# A minibinder against a bacterial uracil-DNA glycosylase-like protein

A tryptophan on a target helix, touched by side chains from a loop and two helices of the starting binder, was the landmark of this site. The target was a bacterial uracil-DNA glycosylase-like domain-containing protein, and its partner was a 68-residue minibinder. All structures and binding effects were computed rather than measured.

Target sequence: MSRRRKGGMSMSAVEMALSWRARAAIEAEPGDRPGPAAAPSPELLASLRHHLLAGETHYPDRPGMVDLRRLVGAALPGAGYPERGADGVLITASEGESLFVTLLGLGAGKGASYTGSAPGRHSRLFDWMGLVMADPDAADHEAPAFDYTDRAHDAAQETRGRVERDLSVPRIHAIGDPLFRSDAAAHSDDALAKVIVIGSLDGLAAMQPFRLGFVAAPPKTLAGITRWKQASSICSPAPSQRAALFALGVRP

Starting binder: LMFSVDFDNATAEQMQLVLLSRAAILIAQGAPPEMVRTFYQLAERYGVDPPVTRETRELVRKYLEENQ

The two are predicted to dock like this:
């Protein structure tokens, strides 16, 4: 393993040049999303002010604040998945980022075939990454790299695409934003213990544009995904995570 | 910031610039060349050549040639 001194431009100069161009590219108009939520409550603003004054101005843990990861992991049984400790949860900026880093962690960055649901709301990401639904009857069928289920759609759509598949490959379930809104008791299903769950926490953030997502998986699987999160991401903002904690009753 | 951009609505040029910028940052941070190559290849899948990305694209391309 060769350790070379840095050549070429200083890191500061490269960062400045790229930051200006990245900012210019990031100023895209919003898509078809709903407009921003109502203004945050005075109580939320006080909580945010308190934590900012105490020095919470950046992402203190790369996988997310430990309290938030613990609460997300504890909520998983309500959606039918095994409970996770904090080491089984990664906080991201969105369900879309959760899916992206999961796919990189599974080695799908060069393209791959997959089985399961149509990508739905993630179809743009699938197309961009060169992901192709496998046809096991095709003459040159390659083994799929993963199985994908969109659990955010109703059960009828899931049933249509999933009868009796051999799920020996990694499994991804996209669940949307159900964790803290469940009306029904659900029991964890041990058959889902190895499933990689991705979802959104946007409903907990009190202010747009604060967005959050998560990945929940066995800790060994999550470690590989977290490595790609670190390589690809800008930190999940501390204010967004604090707003989610506030919504979950964590005070001040 | 790459993941503050809306994946559902970003243009090809916006995504290419963000991915090339991330690749350049990874170079400066000494990340494995395979990670740099992954972001470069994803950026190139759009097949666009906007002027704003050309310097960064060439920087990353040259790095990858020197690091296999």
């Amino acid at each position: 393993m060769s350790r070379r001194r840095k050549g070429g431009m200083s890191m500061s100069a490269v960062e400045m040049a790229l930051s200006w161009r990245a900012r210019a590219a990031i100023e895209a108009e919003p898509g078809d999303r709903p407009g921003p939520a109502a203004a945050p409550s005075p109580e939320l603003l006080a909580s945010l002010r308190h934590h900012l004054l105490a020095g919470e101005t950046h992402y203190p843990d790369r996988p997310g604040m430990v309290d938030l990861r613990r609460l997300v992991g504890a909520a998983l049984p309500g959606a039918g998945y095994p409970e996770r400790g904090a080491d089984g949860v990664l906080i991201t900026a969105s369900e879309g980022e959760s899916l992206f880093v999961t796919l990189l962690g599974l080695g799908a960055g060069k393209g791959a075939s997959y089985t399961g649901s149509a990508p739905g709301r993630h179809s743009r990401l699938f197309d961009w990454m060169g992901l192709v639904m496998a046809d096991p009857d095709a003459a040159d069928h390659e083994a799929p790299a993963f199985d994908y289920t969109d659990r955010a759609h109703d059960a009828a759509q899931e049933t249509r695409g999933r009868v009796e598949r051999d799920l020996s490959v990694p499994r991804i379930h996209a669940i949307g934003d159900p964790l803290f809104r469940s009306d029904a008791a659900a029991h964890s299903d041990d058959a889902l213990a190895k499933v990689i769950v991705i979802g959104s926490l946007d409903g907990l953030a009190a202010m747009q544009p604060f967005r959050l997502g998560f990945v929940a998986a066995p800790p060994k699987t999550l470690a590989g995904i977290t490595r790609w999160k670190q390589a690809s991401s800008i930190c999940s903002p501390a204010p967004s995570q604090r707003a989610a904690l506030f919504a979950l009753g964590v005070r001040p | 910031l790459m993941f503050s951009v809306d994946f559902d609505n970003a243009t090809a040029e916006q995504m290419q610039l963000v991915l090339l910028s991330r690749a350049a940052i990874l170079i400066a941070q000494g990340a494995p060349p395979e990670m740099v190559r992954t972001f470069y290849q994803l950026a190139e899948r759009y097949g666009v050549d906007p002027p704003v990305t050309r310097e960064t694209r060439e920087l990353v391309r040259k790095y990858l040639e020197e690091n296999q």

That tryptophan, Trp128, met binder Phe7, Met15, Leu19, Leu42, Arg45 and Tyr46. Nearby, target Phe100 lay against binder Phe7, Phe39 and Leu42, and target Trp228 against Met35, Thr38 and Phe39. Each design was compared with its parent, the best design up to that point.

## Design 1: serine 4 to methionine

For the serine 4 to methionine variant, predicted affinity improved. The loop serine had made no steady contact, whereas methionine rested on target Ala93, plausibly because of its longer, nonpolar reach. The binder shifted, and its Asp8 gained packing and a hydrogen bond with target His122. This design became the parent.

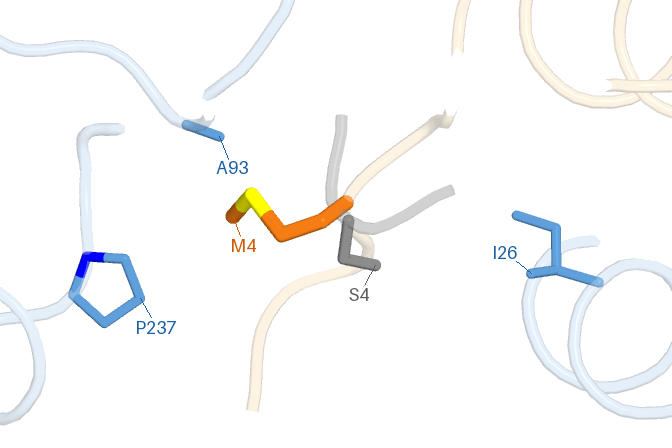
Serine 4 (gray) to methionine (orange), with target Ile26, Ala93 and Pro237 in blue. Throughout, dashed lines are the polar contacts of just the one model drawn; the description keeps to bonds found in a majority of the models.

## Design 2: phenylalanine 3 to aspartate and methionine 35 to histidine

When phenylalanine 3 was changed to aspartate and methionine 35 to histidine, predicted binding fell sharply. Loop residue 3 left target Ile26 and only grazed Ala93, Ser233 and Cys235. In helix 2, residue 35 kept target Trp228 and Ala231 but lost Arg227. Both edits made a packing residue more polar, and either could have been responsible.

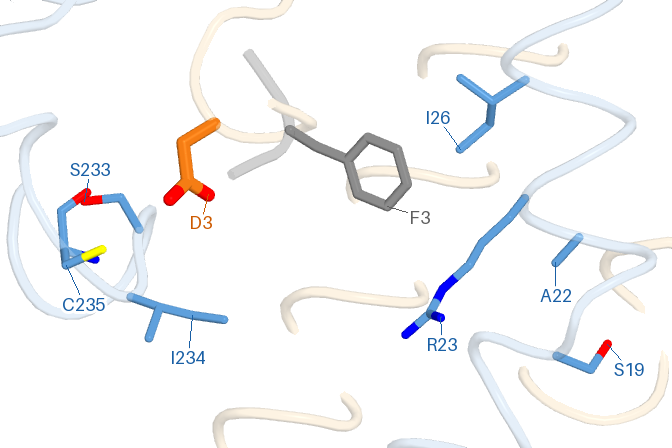
Phenylalanine 3 to aspartate, with target Ile26, Ser233 and Cys235.

## Design 3: methionine 2 to alanine

Changing methionine 2 to alanine left a weaker predicted binder. This loop methionine had only brushed target Ile234, and alanine made no stable contact. The pose shifted, adding a salt bridge between binder Asp6 and target Arg211, so the contacts did not readily explain the decline.

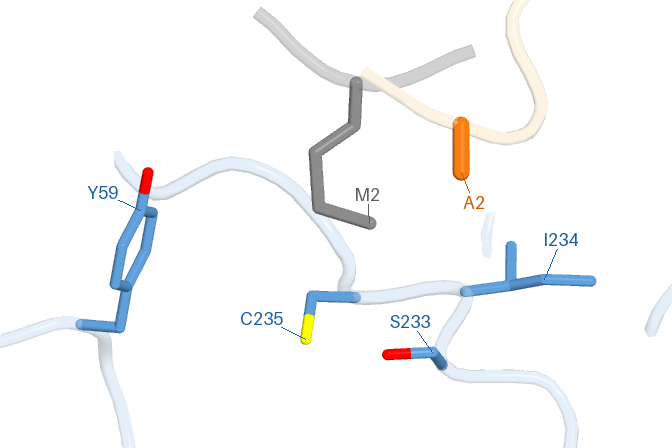
Methionine 2 to alanine, with target Tyr59 and Ile234.

## Design 4: leucine 1 to arginine

With leucine 1 to arginine, the binder was predicted to hold the target about as tightly. The terminal leucine had no lasting partner, and arginine merely skimmed target Arg23. Binder Leu59 reached target Met9 without evident benefit, and the parent was retained.

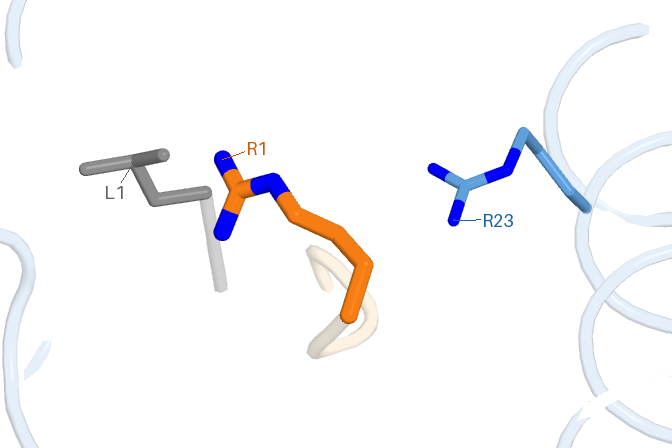
Leucine 1 to arginine near target Arg23, with the parent laid onto the new pose.

## Design 5: glutamine 14 to tyrosine

Glutamine 14 to tyrosine versus the parent gave a large predicted advantage to the parent. The glutamine, in helix 1, had lightly touched target Ala25, and the variant could not be placed reliably. A rigid aromatic ring may have been too bulky there.

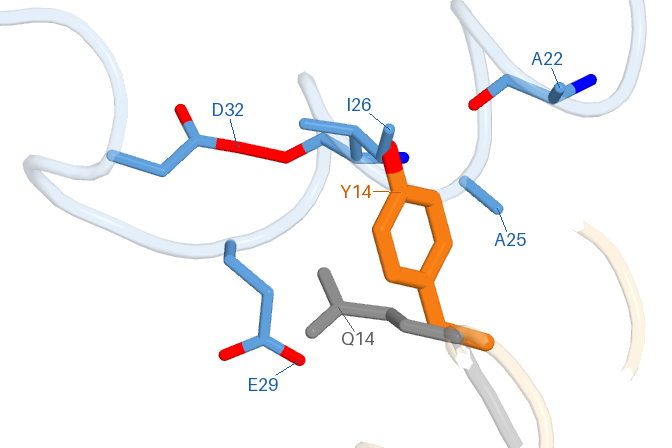
Glutamine 14 to tyrosine, laid onto the parent's pose, with target Ala25, Ile26 and Glu29.

## Design 6: leucine 1 to arginine and aspartate 8 to serine

For the variant combining leucine 1 to arginine with aspartate 8 to serine, computed affinity declined steeply. No dependable pose emerged. Because the arginine alone had been neutral, suspicion fell on loop position 8, where a short, uncharged serine might not reproduce the aspartate's hydrogen bond to target His122.

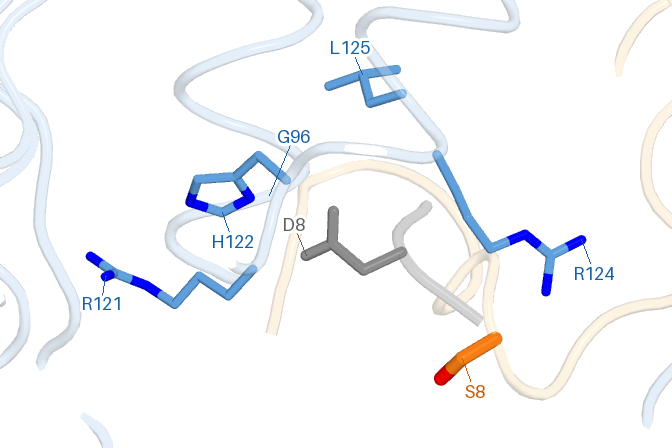
Aspartate 8 to serine, laid onto the parent's pose, with target Arg121, His122 and Arg124.

## Design 7: aspartate 8 to leucine

When aspartate 8 was changed to leucine, predicted binding dropped heavily, and the pose was again uncertain. Leucine has a similarly branched side chain, but one that cannot hydrogen-bond to target His122. Together with the serine result, this suggested that a carboxylate suited this arginine-flanked part of the target.

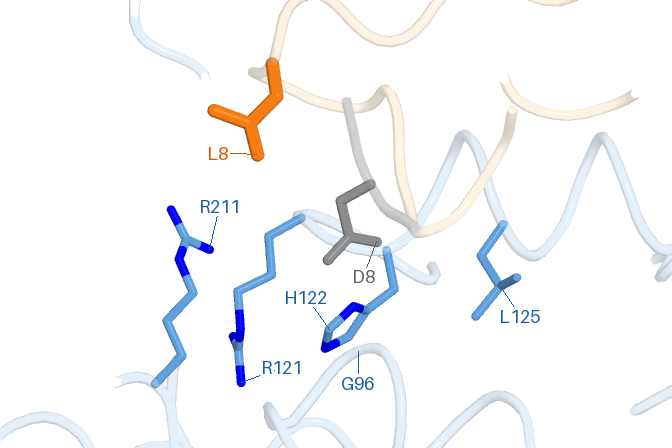
Aspartate 8 to leucine, laid onto the parent's pose, with target Arg121 and His122.

## Design 8: threonine 38 to leucine

Changing threonine 38 to leucine weakened modelled binding. In helix 2, leucine kept the threonine's contact with target Trp228 and added Gly109 as the binder shifted. The larger side chain may have fitted awkwardly despite touching more of the target.

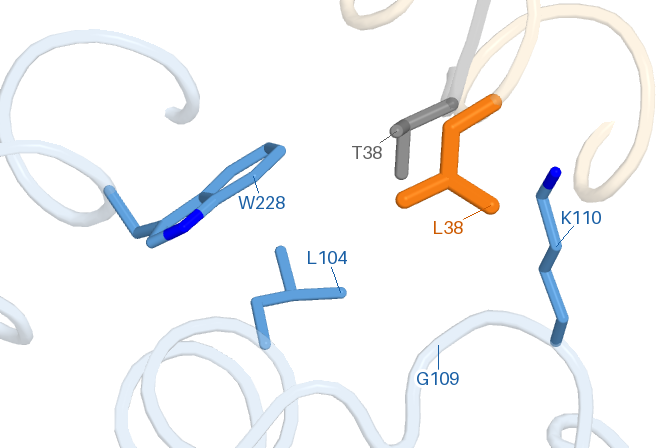
Threonine 38 to leucine, with target Gly109 and Trp228.

## Design 9: leucine 17 to methionine and tyrosine 46 to leucine

With leucine 17 to methionine and tyrosine 46 to leucine, the binder was predicted to bind more tightly. Residue 17, in helix 1, traded a glancing contact with target Arg21 for one with Arg23, while residue 46, in helix 2, stayed on Trp128. Binder Arg22 lost its hydrogen bond to the backbone of target Ser232. These contacts did not explain the gain, and neither edit could be credited alone. Both passed into the new parent.

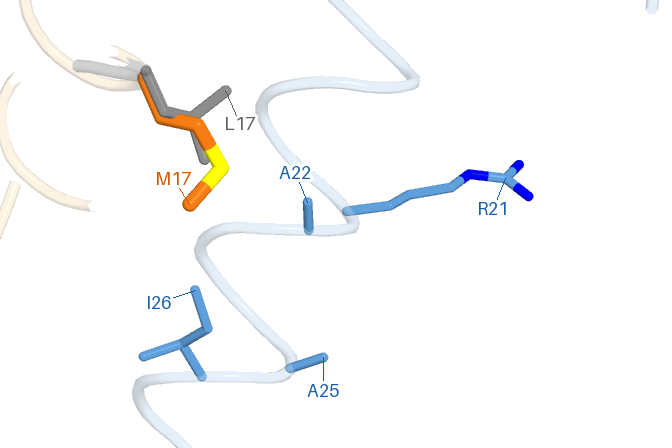
Leucine 17 to methionine, with target Arg21, Ala22, Ala25 and Ile26.

## Design 10: threonine 38 to leucine

Threonine 38 to leucine versus the new parent left the predicted advantage with the parent. Leucine added target Leu104 and Gly109 to the Trp228 contact, but binder Asp8 released His122 and binder Asn9 lost its backbone hydrogen bond to Arg124. Extra bulk in helix 2 may have levered the loop away.

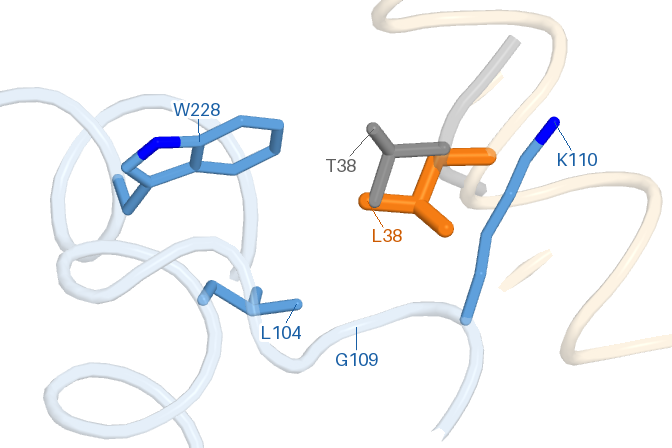
Threonine 38 to leucine, with target Leu104, Gly109 and Trp228.

## Design 11: methionine 17 to valine

For the methionine 17 to valine variant, predicted affinity held roughly steady. Valine packed against target Ile26 where methionine had grazed Arg23, and binder Ile25, Thr56 and Leu59 met target Leu18, Ala17 and Ala13, respectively. The added packing brought no clear return, and the edit was not kept.

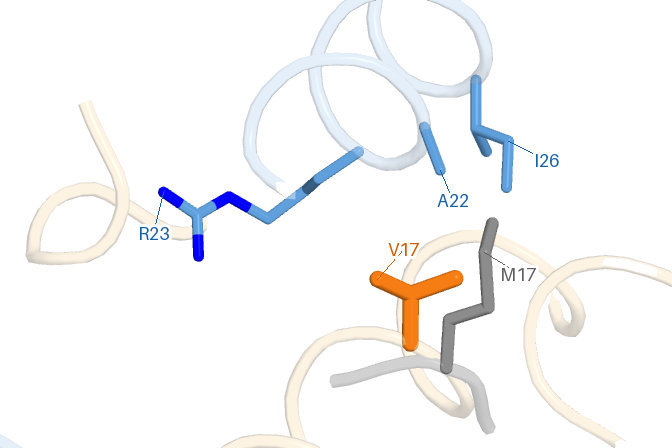
Methionine 17 to valine, with target Ala22, Arg23 and Ile26.

## Design 12: phenylalanine 7 to leucine

When phenylalanine 7 was changed to leucine, modelled binding fell greatly. The loop's aromatic ring had rested on target Glu97, Phe100 and Leu125, whereas leucine only brushed Ala25 in a different pose. Hydrophobicity alone seemed insufficient at a spot that probably needed a broad, flat ring.

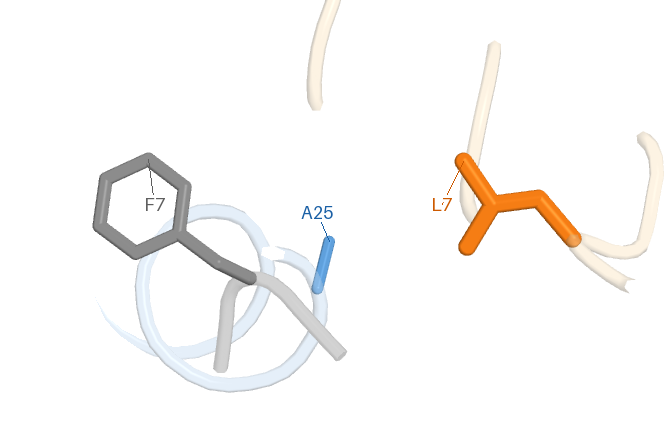
Phenylalanine 7 to leucine near target Ala25, with the parent laid onto the new pose.

## Design 13: alanine 12 to leucine

Changing alanine 12 to leucine left a much weaker predicted binder. This helix 1 alanine had just reached target Arg124. The variant docked differently, with leucine finding no consistent partner, perhaps because the original arrangement had room only for a small residue.

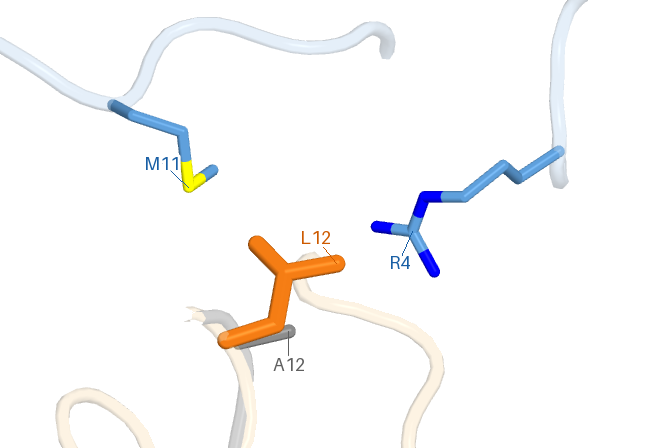
Alanine 12 to leucine near target Arg4 and Met11, with the parent laid onto the new pose.

## Design 14: phenylalanine 7 to tryptophan

With phenylalanine 7 to tryptophan, predicted binding was about as tight. Tryptophan kept target Glu97, Phe100 and Leu125, added Gly96 and Trp128, and made a backbone hydrogen bond to Arg124. Binder Asp8 and Asn9, however, let go of target His122 and Arg124. The larger ring apparently fitted, with gains offsetting losses, and the parent kept phenylalanine.

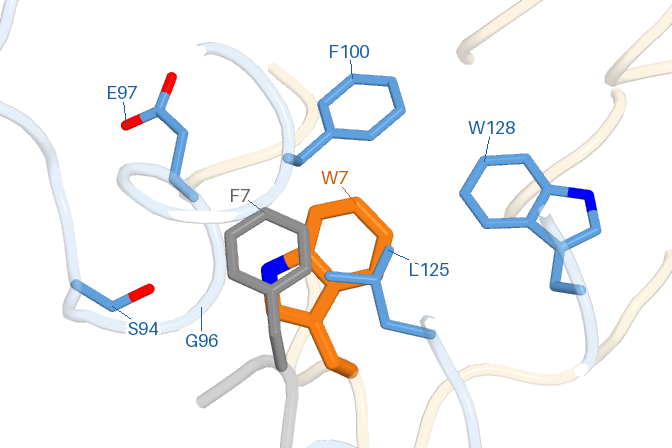
Phenylalanine 7 to tryptophan, with target Glu97, Phe100, Leu125 and Trp128.

## Design 15: asparagine 9 to aspartate

Asparagine 9 to aspartate versus the parent gave the parent a wide computed advantage. The binder adopted another pose, and this loop residue lost its hydrogen bond to target Arg124. Since that bond had used the backbone, the new charge may have acted indirectly, perhaps by repelling neighbouring binder Asp8 and reshaping the loop.

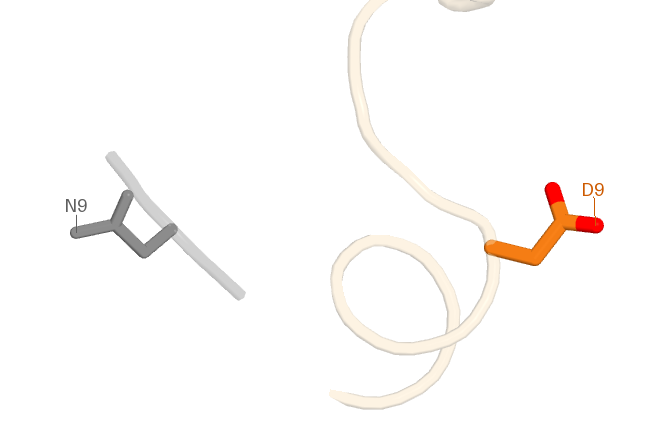
Asparagine 9 to aspartate, with the parent laid onto the new pose and no target residue close enough to draw.

## Design 16: valine 18 to phenylalanine

For the valine 18 to phenylalanine variant, predicted affinity improved. Valine had made no sustained contact from helix 1, but phenylalanine reached target Phe100 and Ser232 as the pose adjusted. Its ring probably filled unused space and extended the aromatic cluster around Phe100. This design became the parent.

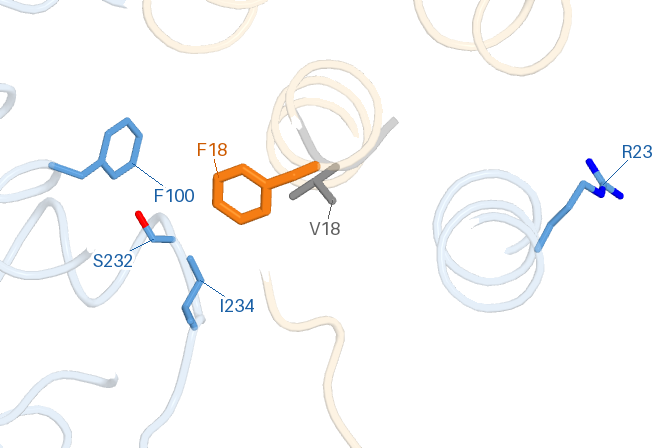
Valine 18 to phenylalanine, with target Phe100, Ser232 and Ile234.

## Design 17: phenylalanine 18 to glutamate

When phenylalanine 18 was changed to glutamate, predicted binding went down. The residue lost target Phe100 and Ser232, and binder Arg22 and Phe39 gave up interactions with Ala231. New contacts, including a salt bridge from Arg22 to target Glu97, did not compensate, supporting the inference that position 18 contributed through nonpolar packing.

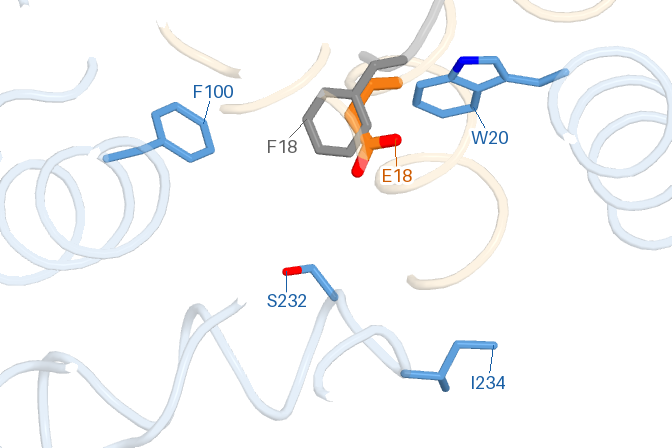
Phenylalanine 18 to glutamate, with target Trp20, Phe100 and Ser232.

## Design 18: methionine 17 to glutamate and threonine 56 to isoleucine

Changing methionine 17 to glutamate and threonine 56 to isoleucine left a predicted binder of about equal strength. Residue 17 lost its packing against target Trp20 and Ala24, while residue 56, previously unengaged in helix 3, gained Ala17. The effects may have cancelled or both been small. Neither edit was carried forward.

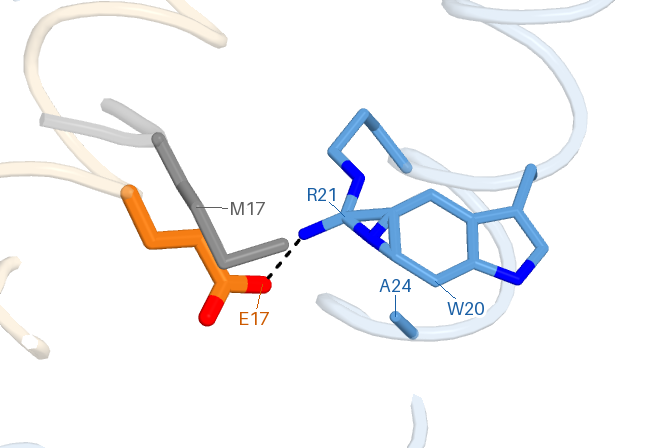
Methionine 17 to glutamate, with target Trp20, Arg21 and Ala24.

## The resulting binder and the target's preferences

Design 16 was the best overall, with predicted binding far better than at the start. It carried serine 4 to methionine, leucine 17 to methionine, valine 18 to phenylalanine and tyrosine 46 to leucine, and its interface was modelled with confidence.

Final binder: LMFMVDFDNATAEQMQMFLLSRAAILIAQGAPPEMVRTFYQLAERLGVDPPVTRETRELVRKYLEENQ

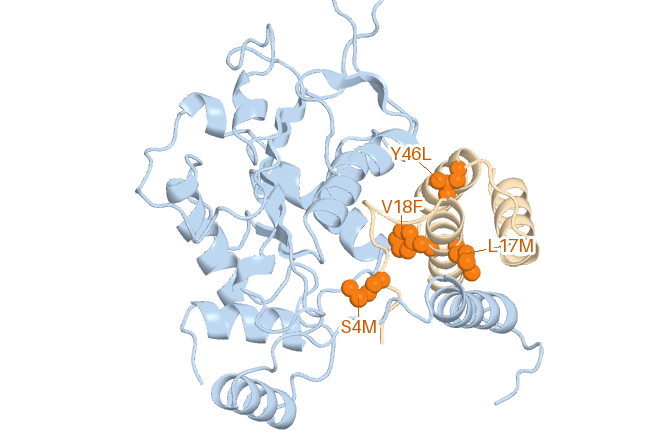
The final complex, with the target pale blue, the binder pale orange and side chains differing from the start as orange spheres.

The predictions favored aromatic packing around target Phe100, with phenylalanine or tryptophan at binder position 7 and phenylalanine at 18. Binder Met35, Phe39, Leu42 and Leu46 extended nonpolar cover from target Trp228 to Trp128, and binder Arg22 hydrogen-bonded to the backbone of Ala231 and Ser232, although none of these was tested alone. Methionine was preferred at binder positions 2 and 4 despite lying outside the final contacts, while position 17 tolerated change.

Beside target His122 and Arg124, the predictions favored a polar binder loop with aspartate at 8 and asparagine at 9. They argued against leucine at 7, serine or leucine at 8, negative charge at 9 or 18, and added bulk in place of Ala12, Gln14 or Thr38.